# Side-chain replacements in a nanobody designed against a DUF721 domain-containing protein

The target was a DUF721 domain-containing protein from a Bacteroidota bacterium, with the sequence MKKGNQKTLGDAIEEYLKAFRLDGKLAETRAISSWEKLMGPAISKHTKSIYIKNKTLYISFDSAVLRKELSFAKDKIKSMLNKEAGIEVITEVFLS

The starting binder was a nanobody (VHH) of 121 residues, with the sequence DVQLQESGGGSVQAGGSLTLSCTASGLVSRITIMGWYRQAPGKERELIATILSDGETKYKDSVQGRFIITRDNTGDNTKSTVTLQMNRLKPEDTAVYYCNTAILSTLVLTWGQGTRVTVSS

Here is the predicted structure of the unmutated complex.
Amino acid sequence: MKKGNQKTLGDAIEEYLKAFRLDGKLAETRAISSWEKLMGPAISKHTKSIYIKNKTLYISFDSAVLRKELSFAKDKIKSMLNKEAGIEVITEVFLS
Amino acid sequence: DVQLQESGGGSVQAGGSLTLSCTASGLVSRITIMGWYRQAPGKERELIATILSDGETKYKDSVQGRFIITRDNTGDNTKSTVTLQMNRLKPEDTAVYYCNTAILSTLVLTWGQGTRVTVSS
Repeated sequence: MKKGNQKTLGDAIEEYLKAFRLDGKLAETRAISSWEKLMGPAISKHTKSIYIKNKTLYISFDSAVLRKELSFAKDKIKSMLNKEAGIEVITEVFLS
Repeated sequence: DVQLQESGGGSVQAGGSLTLSCTASGLVSRITIMGWYRQAPGKERELIATILSDGETKYKDSVQGRFIITRDNTGDNTKSTVTLQMNRLKPEDTAVYYCNTAILSTLVLTWGQGTRVTVSS
């Protein structure tokens, strides 16, 4: 037996989307959605915005102290969020 | 490392006040955030108040205006104390209250063992 002899239209579409841009966008969404879980509600409450653009994670905070201290943890933030995404969606971290 | 000791819990009638205390010892000079969480029976632990090393505070909406977090930096560099003044207490404030500290440069969090607060109607 060689393999299943038919893919549904739904299977083909799902396979296509996973291989291309929509799957990458879902991965970015998973990373951003995990922010509060990973960093805790205290940091999340001080986070004004968080988004990914061109593989750069942009996070703004309402506290200069928090921003400065987290700048020492950029590599760990990148590693934790890419792990949640399941693929590398972040190569740089920019804090503001 | 940081060690935490909470105190000040107890029983009070609705409308009353209590003051919780949390003393951090060890690497206290590196603590960026100190805060209070609470966990009511059958519910998840929730953040209620934080204070940053620069004195900035934030509160959960349900306690805003009733609870006051302050940080006391005595001349003793080996300890840092944060207090939570809880005013106009309601039965829904009944919970175990936990102190928490964070050193953000290394993303290390430390939790206290908790202190019980009971508010009766």

The site was mostly helical. One stretch of the target ran from Met39 to His46, and another from the loop residues Asp62 and Ser63 through to Met80. The nanobody met this surface with its three complementarity-determining regions (CDRs) and part of its framework. Residues are numbered sequentially along each chain, without an antibody numbering scheme.

Every structure and binding outcome described here was computed, and none was measured. Each round altered the running best, initially the starting binder, and was judged against it.

## Round 1: T57I

The first replacement changed Thr57 in CDR2, which had no stable contact with the target, to isoleucine. Introducing T57I was predicted to raise the binder's affinity, and the variant became the running best. Ile57 made no stable contact either, but the binder's Leu52 now rested against the target's Val65. Any benefit was probably indirect, perhaps through a better-seated CDR2.

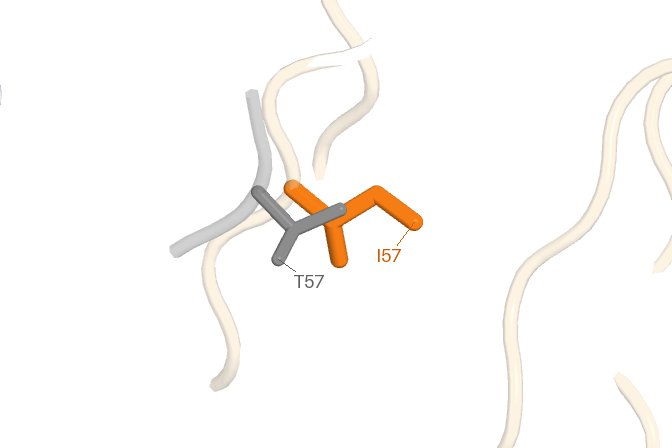
T57I is shown with no target residue near enough to draw; throughout the close-ups, old side chains are gray, new ones orange and target residues blue. Each close-up shows one of several predicted models, with close polar atoms joined by dashes; the description keeps to bonds found in a majority of the models.

## Round 2: S53N

Ser53 in CDR2, which only grazed the target's Val65, was replaced by asparagine. Incorporating S53N was expected to reduce affinity, and serine was kept. Asn53 remained just as peripheral, while the binder's Leu52 shifted from the target's Val65 to Leu66. The larger side chain may have disturbed the loop.

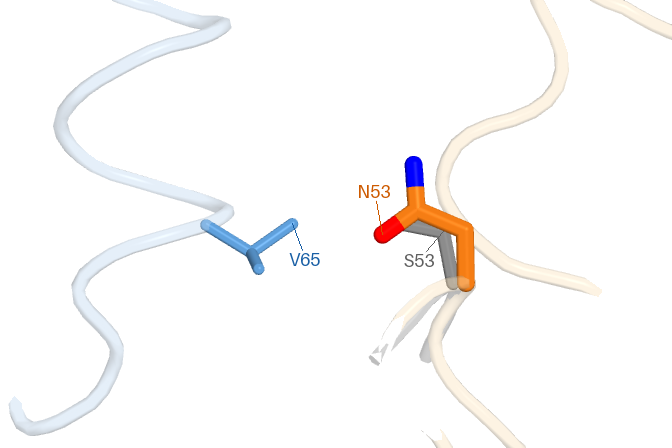
S53N is shown beside the target's Val65.

## Round 3: Y59P

Tyr59 in CDR2, in marginal contact with the target's Lys45, was changed to proline. Relative to the running best, Y59P made the modelled interaction weaker and was discarded. The marginal contact persisted, and the binder's Leu52 also reached the target's Leu66, so the contacts did not explain the decline. Proline restricts the backbone and lacks an amide hydrogen, either of which may have mattered.

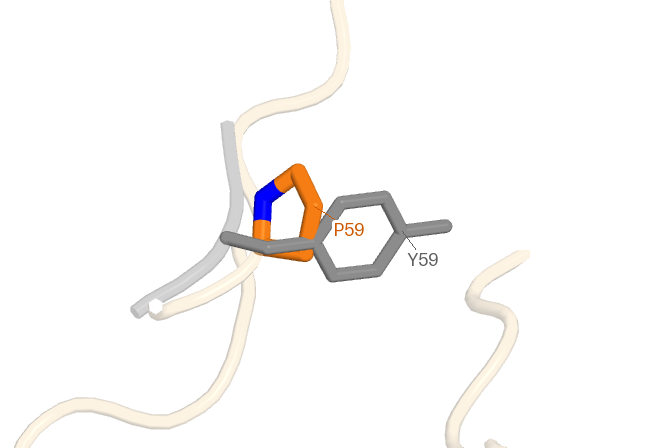
Y59P is shown with no target residue near enough to draw.

## Round 4: L104I

Leu104 in CDR3 lay against a hydrophobic patch formed by the target's Ile43, Leu66 and Leu70, and was exchanged for isoleucine. The L104I variant was predicted to be less able to bind, so leucine stayed. Ile104 touched the same patch and also Glu69. The binder's Ile33 gained the target's Leu66, but its Leu52 lost Val65. Since the isomers differ in where they branch, the patch appeared sensitive to shape.

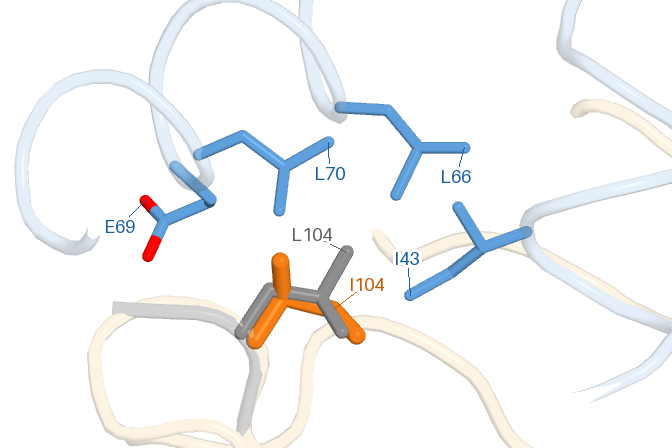
L104I is shown with the target's Ile43, Leu66, Glu69 and Leu70.

## Round 5: L104R

The same leucine, seated on the target's Ile43, Leu66 and Leu70, was next replaced by arginine. Introducing L104R lowered the predicted affinity sharply, and it was rejected. No binding arrangement could be modelled reliably. A long, charged side chain would probably be costly to bury among these nonpolar residues.

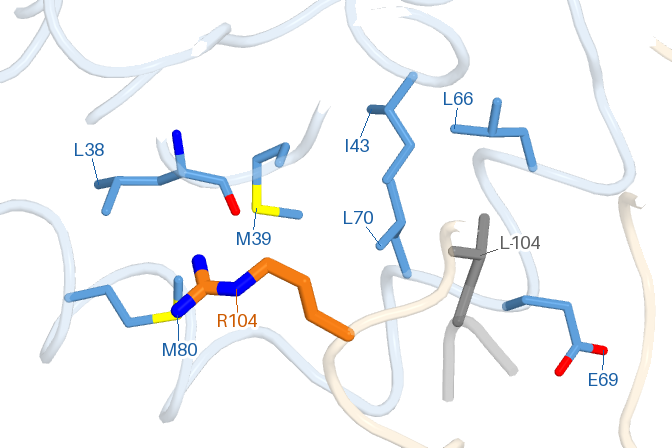
L104R is superposed on the earlier design's pose, near target residues including Met39, Ile43, Leu66, Glu69 and Leu70.

## Round 6: Y59R

Arginine was substituted for the binder's Tyr59, at the fringe of the target's Lys45. Incorporating Y59R left the expected affinity about the same, and the running best was retained. Arg59 formed no lasting contact with the target. This tolerance suggested that the earlier cost of proline arose from the backbone more than from loss of the aromatic ring.

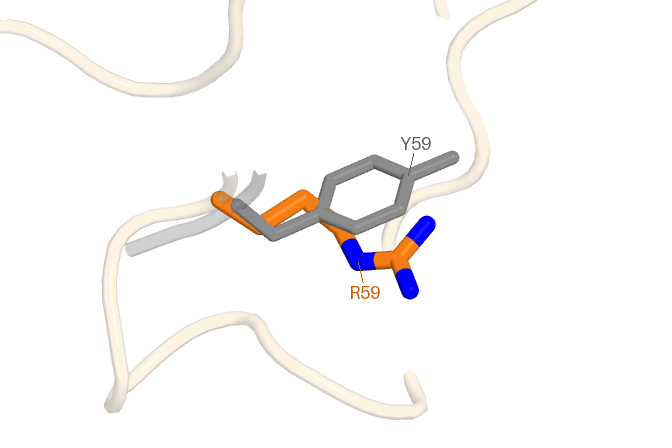
Y59R is shown without target residues, as none lies close enough.

## Round 7: L52R

Leu52 in CDR2, which leaned on the target's His46 and Val65, was changed to arginine. Relative to the running best, L52R made the computed interaction much weaker and was dropped. The complex could not be placed with confidence. Although the target's Asp62 was nearby, any attraction to it probably failed to offset putting a bulky charge beside Val65 and Leu66.

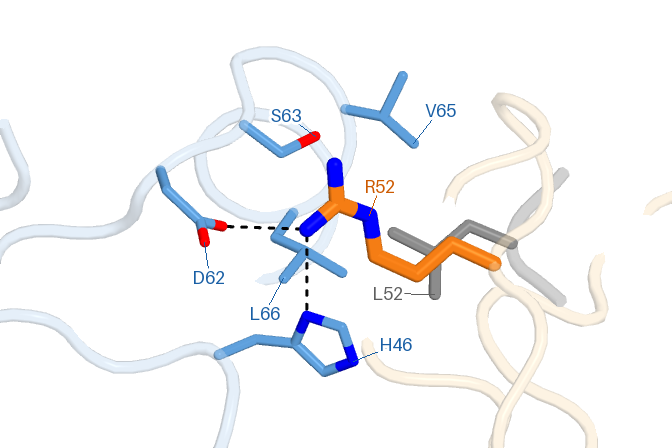
L52R is shown with the target's His46, Asp62, Ser63, Val65 and Leu66.

## Round 8: K58S/L107I

Lys58 in CDR2 was replaced by serine, and Leu107 in CDR3 by isoleucine. The lysine had lain along the target's Lys45 and His46 and formed a salt bridge with Asp62, while the leucine had contacted the target's Met39, Ala73 and Lys76. The K58S/L107I variant was predicted to be better able to bind, and both replacements were carried forward.

Ser58 gave up the salt bridge and only brushed Lys45 and His46. Ile107 kept the leucine's partners and extended to the target's Leu70, Ile77 and Met80. The binder's Ile33 gained the target's Ile43 and Leu66, and its Leu52 traded His46 for Leu66. Broader hydrophobic packing may have outweighed an exposed salt bridge, but neither replacement could be credited alone.

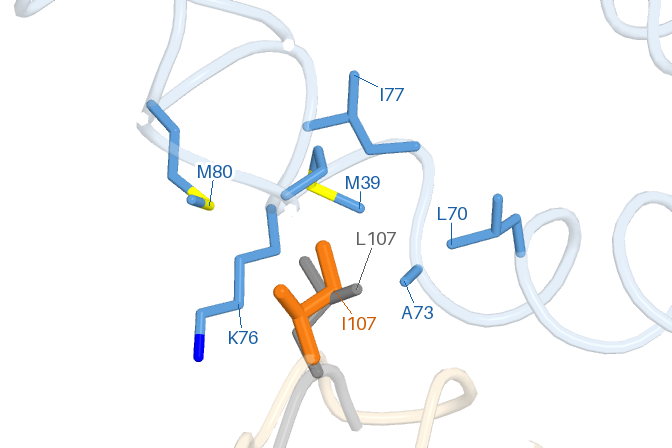
L107I is shown with the target's Met39, Leu70, Ala73, Lys76, Ile77 and Met80.

## Round 9: S29F

Ser29 in CDR1, which had no persistent target contact, was changed to phenylalanine. Introducing S29F was predicted to lower affinity greatly, and serine was kept. Phe29 found no stable partner on the target, and the binder's Leu104 lost the target's Leu66. The ring may have distorted the binder's loops, although the contacts hardly accounted for so large an effect.

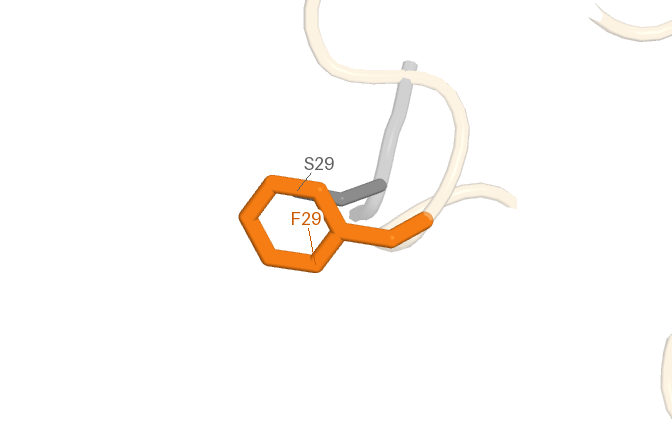
S29F is shown with no target residue within drawing range.

## Round 10: L104F

Phenylalanine replaced the binder's Leu104 at the target's patch of Ile43, Leu66 and Leu70. Incorporating L104F was expected to reduce affinity severely, and it was not adopted. The variant had no dependable modelled pose. Together with the isoleucine and arginine results, this suggested a close-fitting site where hydrophobicity alone was insufficient and a rigid ring was too large.

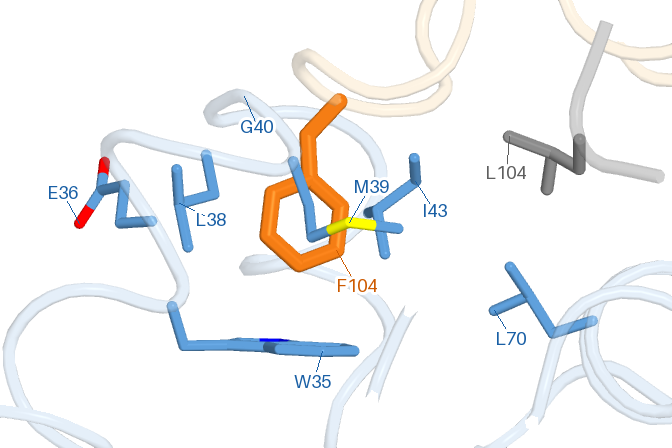
L104F is overlaid on the earlier design's pose, near target residues including Trp35, Leu38, Met39, Ile43 and Leu70.

## Round 11: D54H

Asp54 in CDR2, which sat against the target's Val65, was exchanged for histidine. Relative to the running best, D54H made the predicted interaction weaker, so aspartate remained. His54 still met Val65, but the binder's Leu52 lost that residue and its Ile33 lost the target's Leu66. The bulkier ring may have displaced neighbouring hydrophobic contacts.

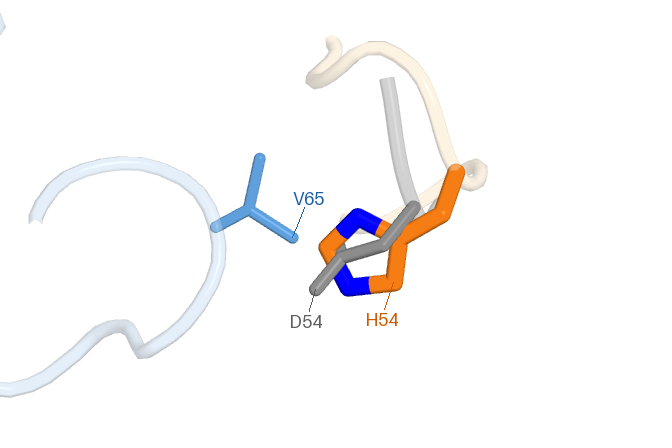
D54H is shown beside the target's Val65.

## Round 12: I107V/L109Y

In CDR3, Ile107 was shortened to valine and Leu109 was replaced by tyrosine. The isoleucine had touched the target's Met39, Leu70, Ala73, Lys76, Ile77 and Met80, whereas the leucine had only skimmed Met39. The I107V/L109Y variant was predicted to be about as able to bind as the running best, which stayed in place.

Val107 retained only Met39 and Lys76, while Tyr109 lay against Met39 and hydrogen-bonded to its backbone. The binder's Ile33 lost the target's Ala42, and its Leu104 lost Leu66. Gains and losses may have cancelled, but the replacements were not tested separately.

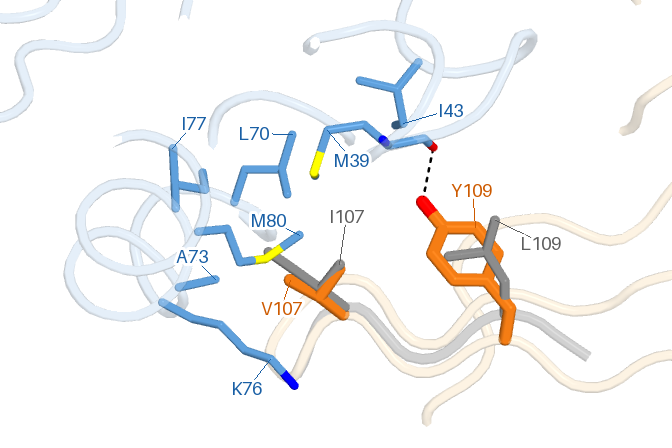
I107V/L109Y is shown with the target's Met39, Ile43, Leu70, Ala73, Lys76, Ile77 and Met80.

## Round 13: S58K/A102S

Ser58, in slight contact with the target's Lys45 and His46, was returned to lysine, and Ala102 in CDR3, which had no regular contact, became serine. Introducing S58K/A102S lowered the computed affinity markedly, and neither replacement was kept.

Lys58 regained Lys45, His46 and the salt bridge to Asp62, and Ser102 touched the target's Ile43. The binder's Thr50 met the target's Ala42 and hydrogen-bonded to His46, which Leu52 also reached. However, the binder's Ile33 lost the target's Ile43 and Leu66, and its Tyr37 lost Pro41. The new polar interactions may have come at the expense of hydrophobic packing, though a hydroxyl beside Ile43 was as plausible a cause as the lysine.

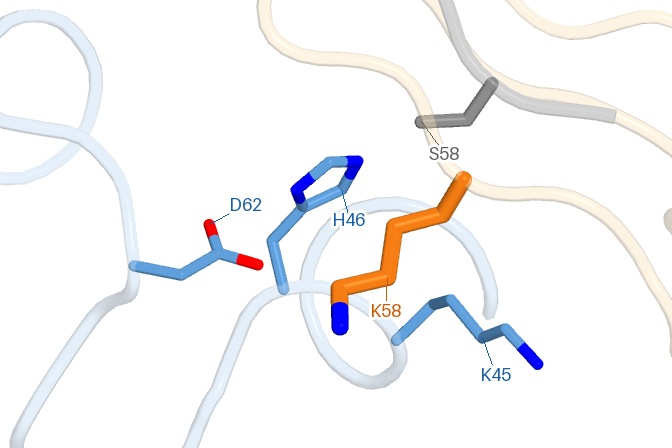
S58K is shown with the target's Lys45, His46 and Asp62.

## Round 14: I33V

Ile33 in CDR1, which contacted the target's Ala42, Ile43 and Leu66, was trimmed to valine. Incorporating I33V was not expected to alter affinity appreciably, and isoleucine was retained. Val33 only just reached those residues, suggesting that close packing from this position contributed little.

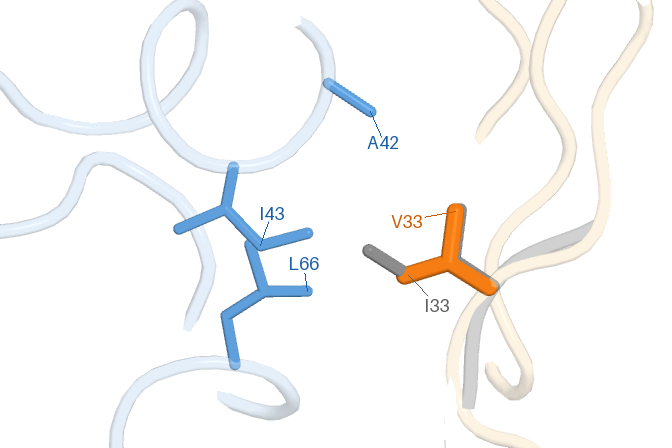
I33V is shown with the target's Ala42, Ile43 and Leu66.

## Round 15: Y59L/L104F

The binder's Tyr59, at the edge of the target's Lys45, became leucine, while its Leu104, on the target's Ile43, Leu66 and Leu70, became phenylalanine. Relative to the running best, Y59L/L104F made the modelled interaction far weaker and was set aside. No trustworthy pose emerged. L104F alone had behaved likewise and was probably sufficient to explain this, leaving the effect of Y59L unknown.

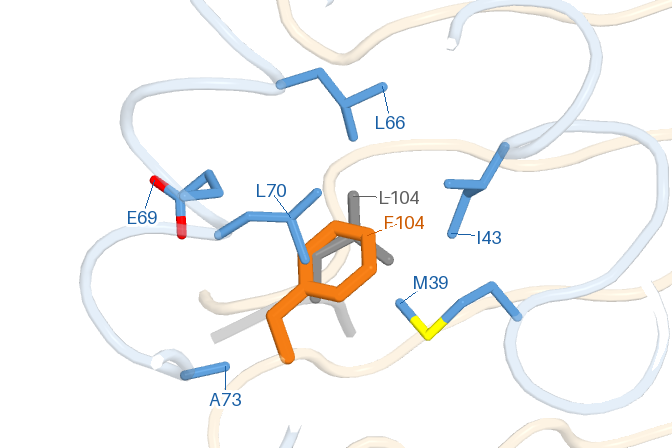
L104F is shown with the target's Met39, Ile43, Leu66, Glu69, Leu70 and Ala73.

## Round 16: L109Q

Leu109 in CDR3, which lightly touched the target's Met39, was replaced by glutamine. The L109Q variant was predicted to be better able to bind and became the running best. Gln109 remained marginal to Met39. The binder's Ile33 lost the target's Ile43 and Leu66, and its Ile107 lost Met80, so the contacts did not explain the gain. A polar side chain may simply have suited this peripheral position.

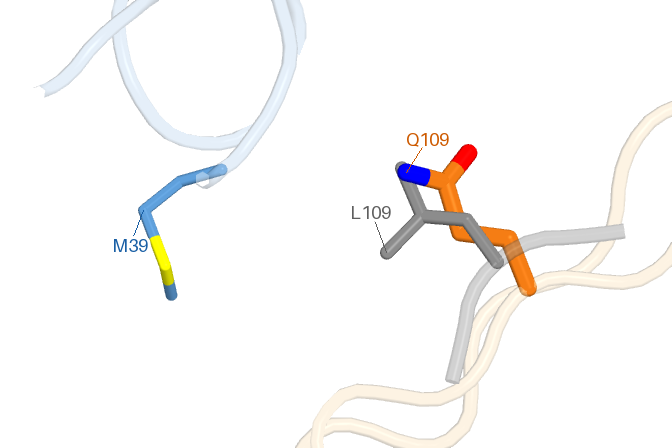
L109Q is shown beside the target's Met39.

## The resulting design

The best design overall carried T57I/K58S/L107I/L109Q and had the sequence DVQLQESGGGSVQAGGSLTLSCTASGLVSRITIMGWYRQAPGKERELIATILSDGEISYKDSVQGRFIITRDNTGDNTKSTVTLQMNRLKPEDTAVYYCNTAILSTIVQTWGQGTRVTVSS

It was predicted to bind far better than the starting binder, although its modelled interface was only moderately certain.

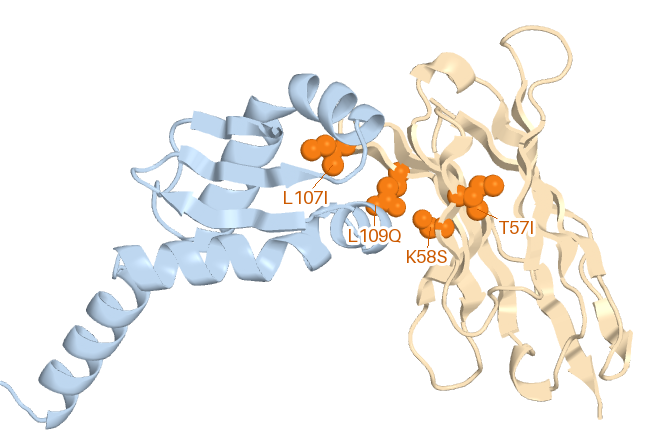
The whole final complex is shown with the target in pale blue, the binder in pale orange and the side chains that differ from the start as orange spheres.

## What the predictions favored at this site

The predictions favored closely fitted aliphatic side chains at the centre of the interface. The binder's Leu104 covered the target's Ile43, Leu66 and Leu70, and every alternative tried there fared worse. Its Leu52 met the target's Val65 and Leu66 and did not tolerate arginine. Its Ile107, adopted together with Ser58, lay against the target's Met39, Ala73 and Lys76. The salt bridge from position 58 to the target's Asp62 appeared dispensable.

Around this core, the binder's Tyr37 and Leu47 covered the target's Pro41, Leu47 and Ile33 met Ala42, Thr32 touched Val65 and Glu69, and Ser105 touched Phe72. The backbones of the binder's Tyr59 and Thr106 hydrogen-bonded to the target's Lys45 and Lys76, respectively. The binder's Glu56 remained near the like charge of the target's Asp62, and no round tested it.

At the binder's periphery, the predictions favored isoleucine at 57 and glutamine at 109, and tolerated valine at 33 and arginine at 59. They disfavored proline at 59, the larger residues tried in place of Ser29, Ser53 and Asp54, and lysine at 58 combined with serine at 102. Above all, they argued against arginine at 52 or 104 and phenylalanine at 104, where fit to the target's hydrophobic surface seemed to matter most.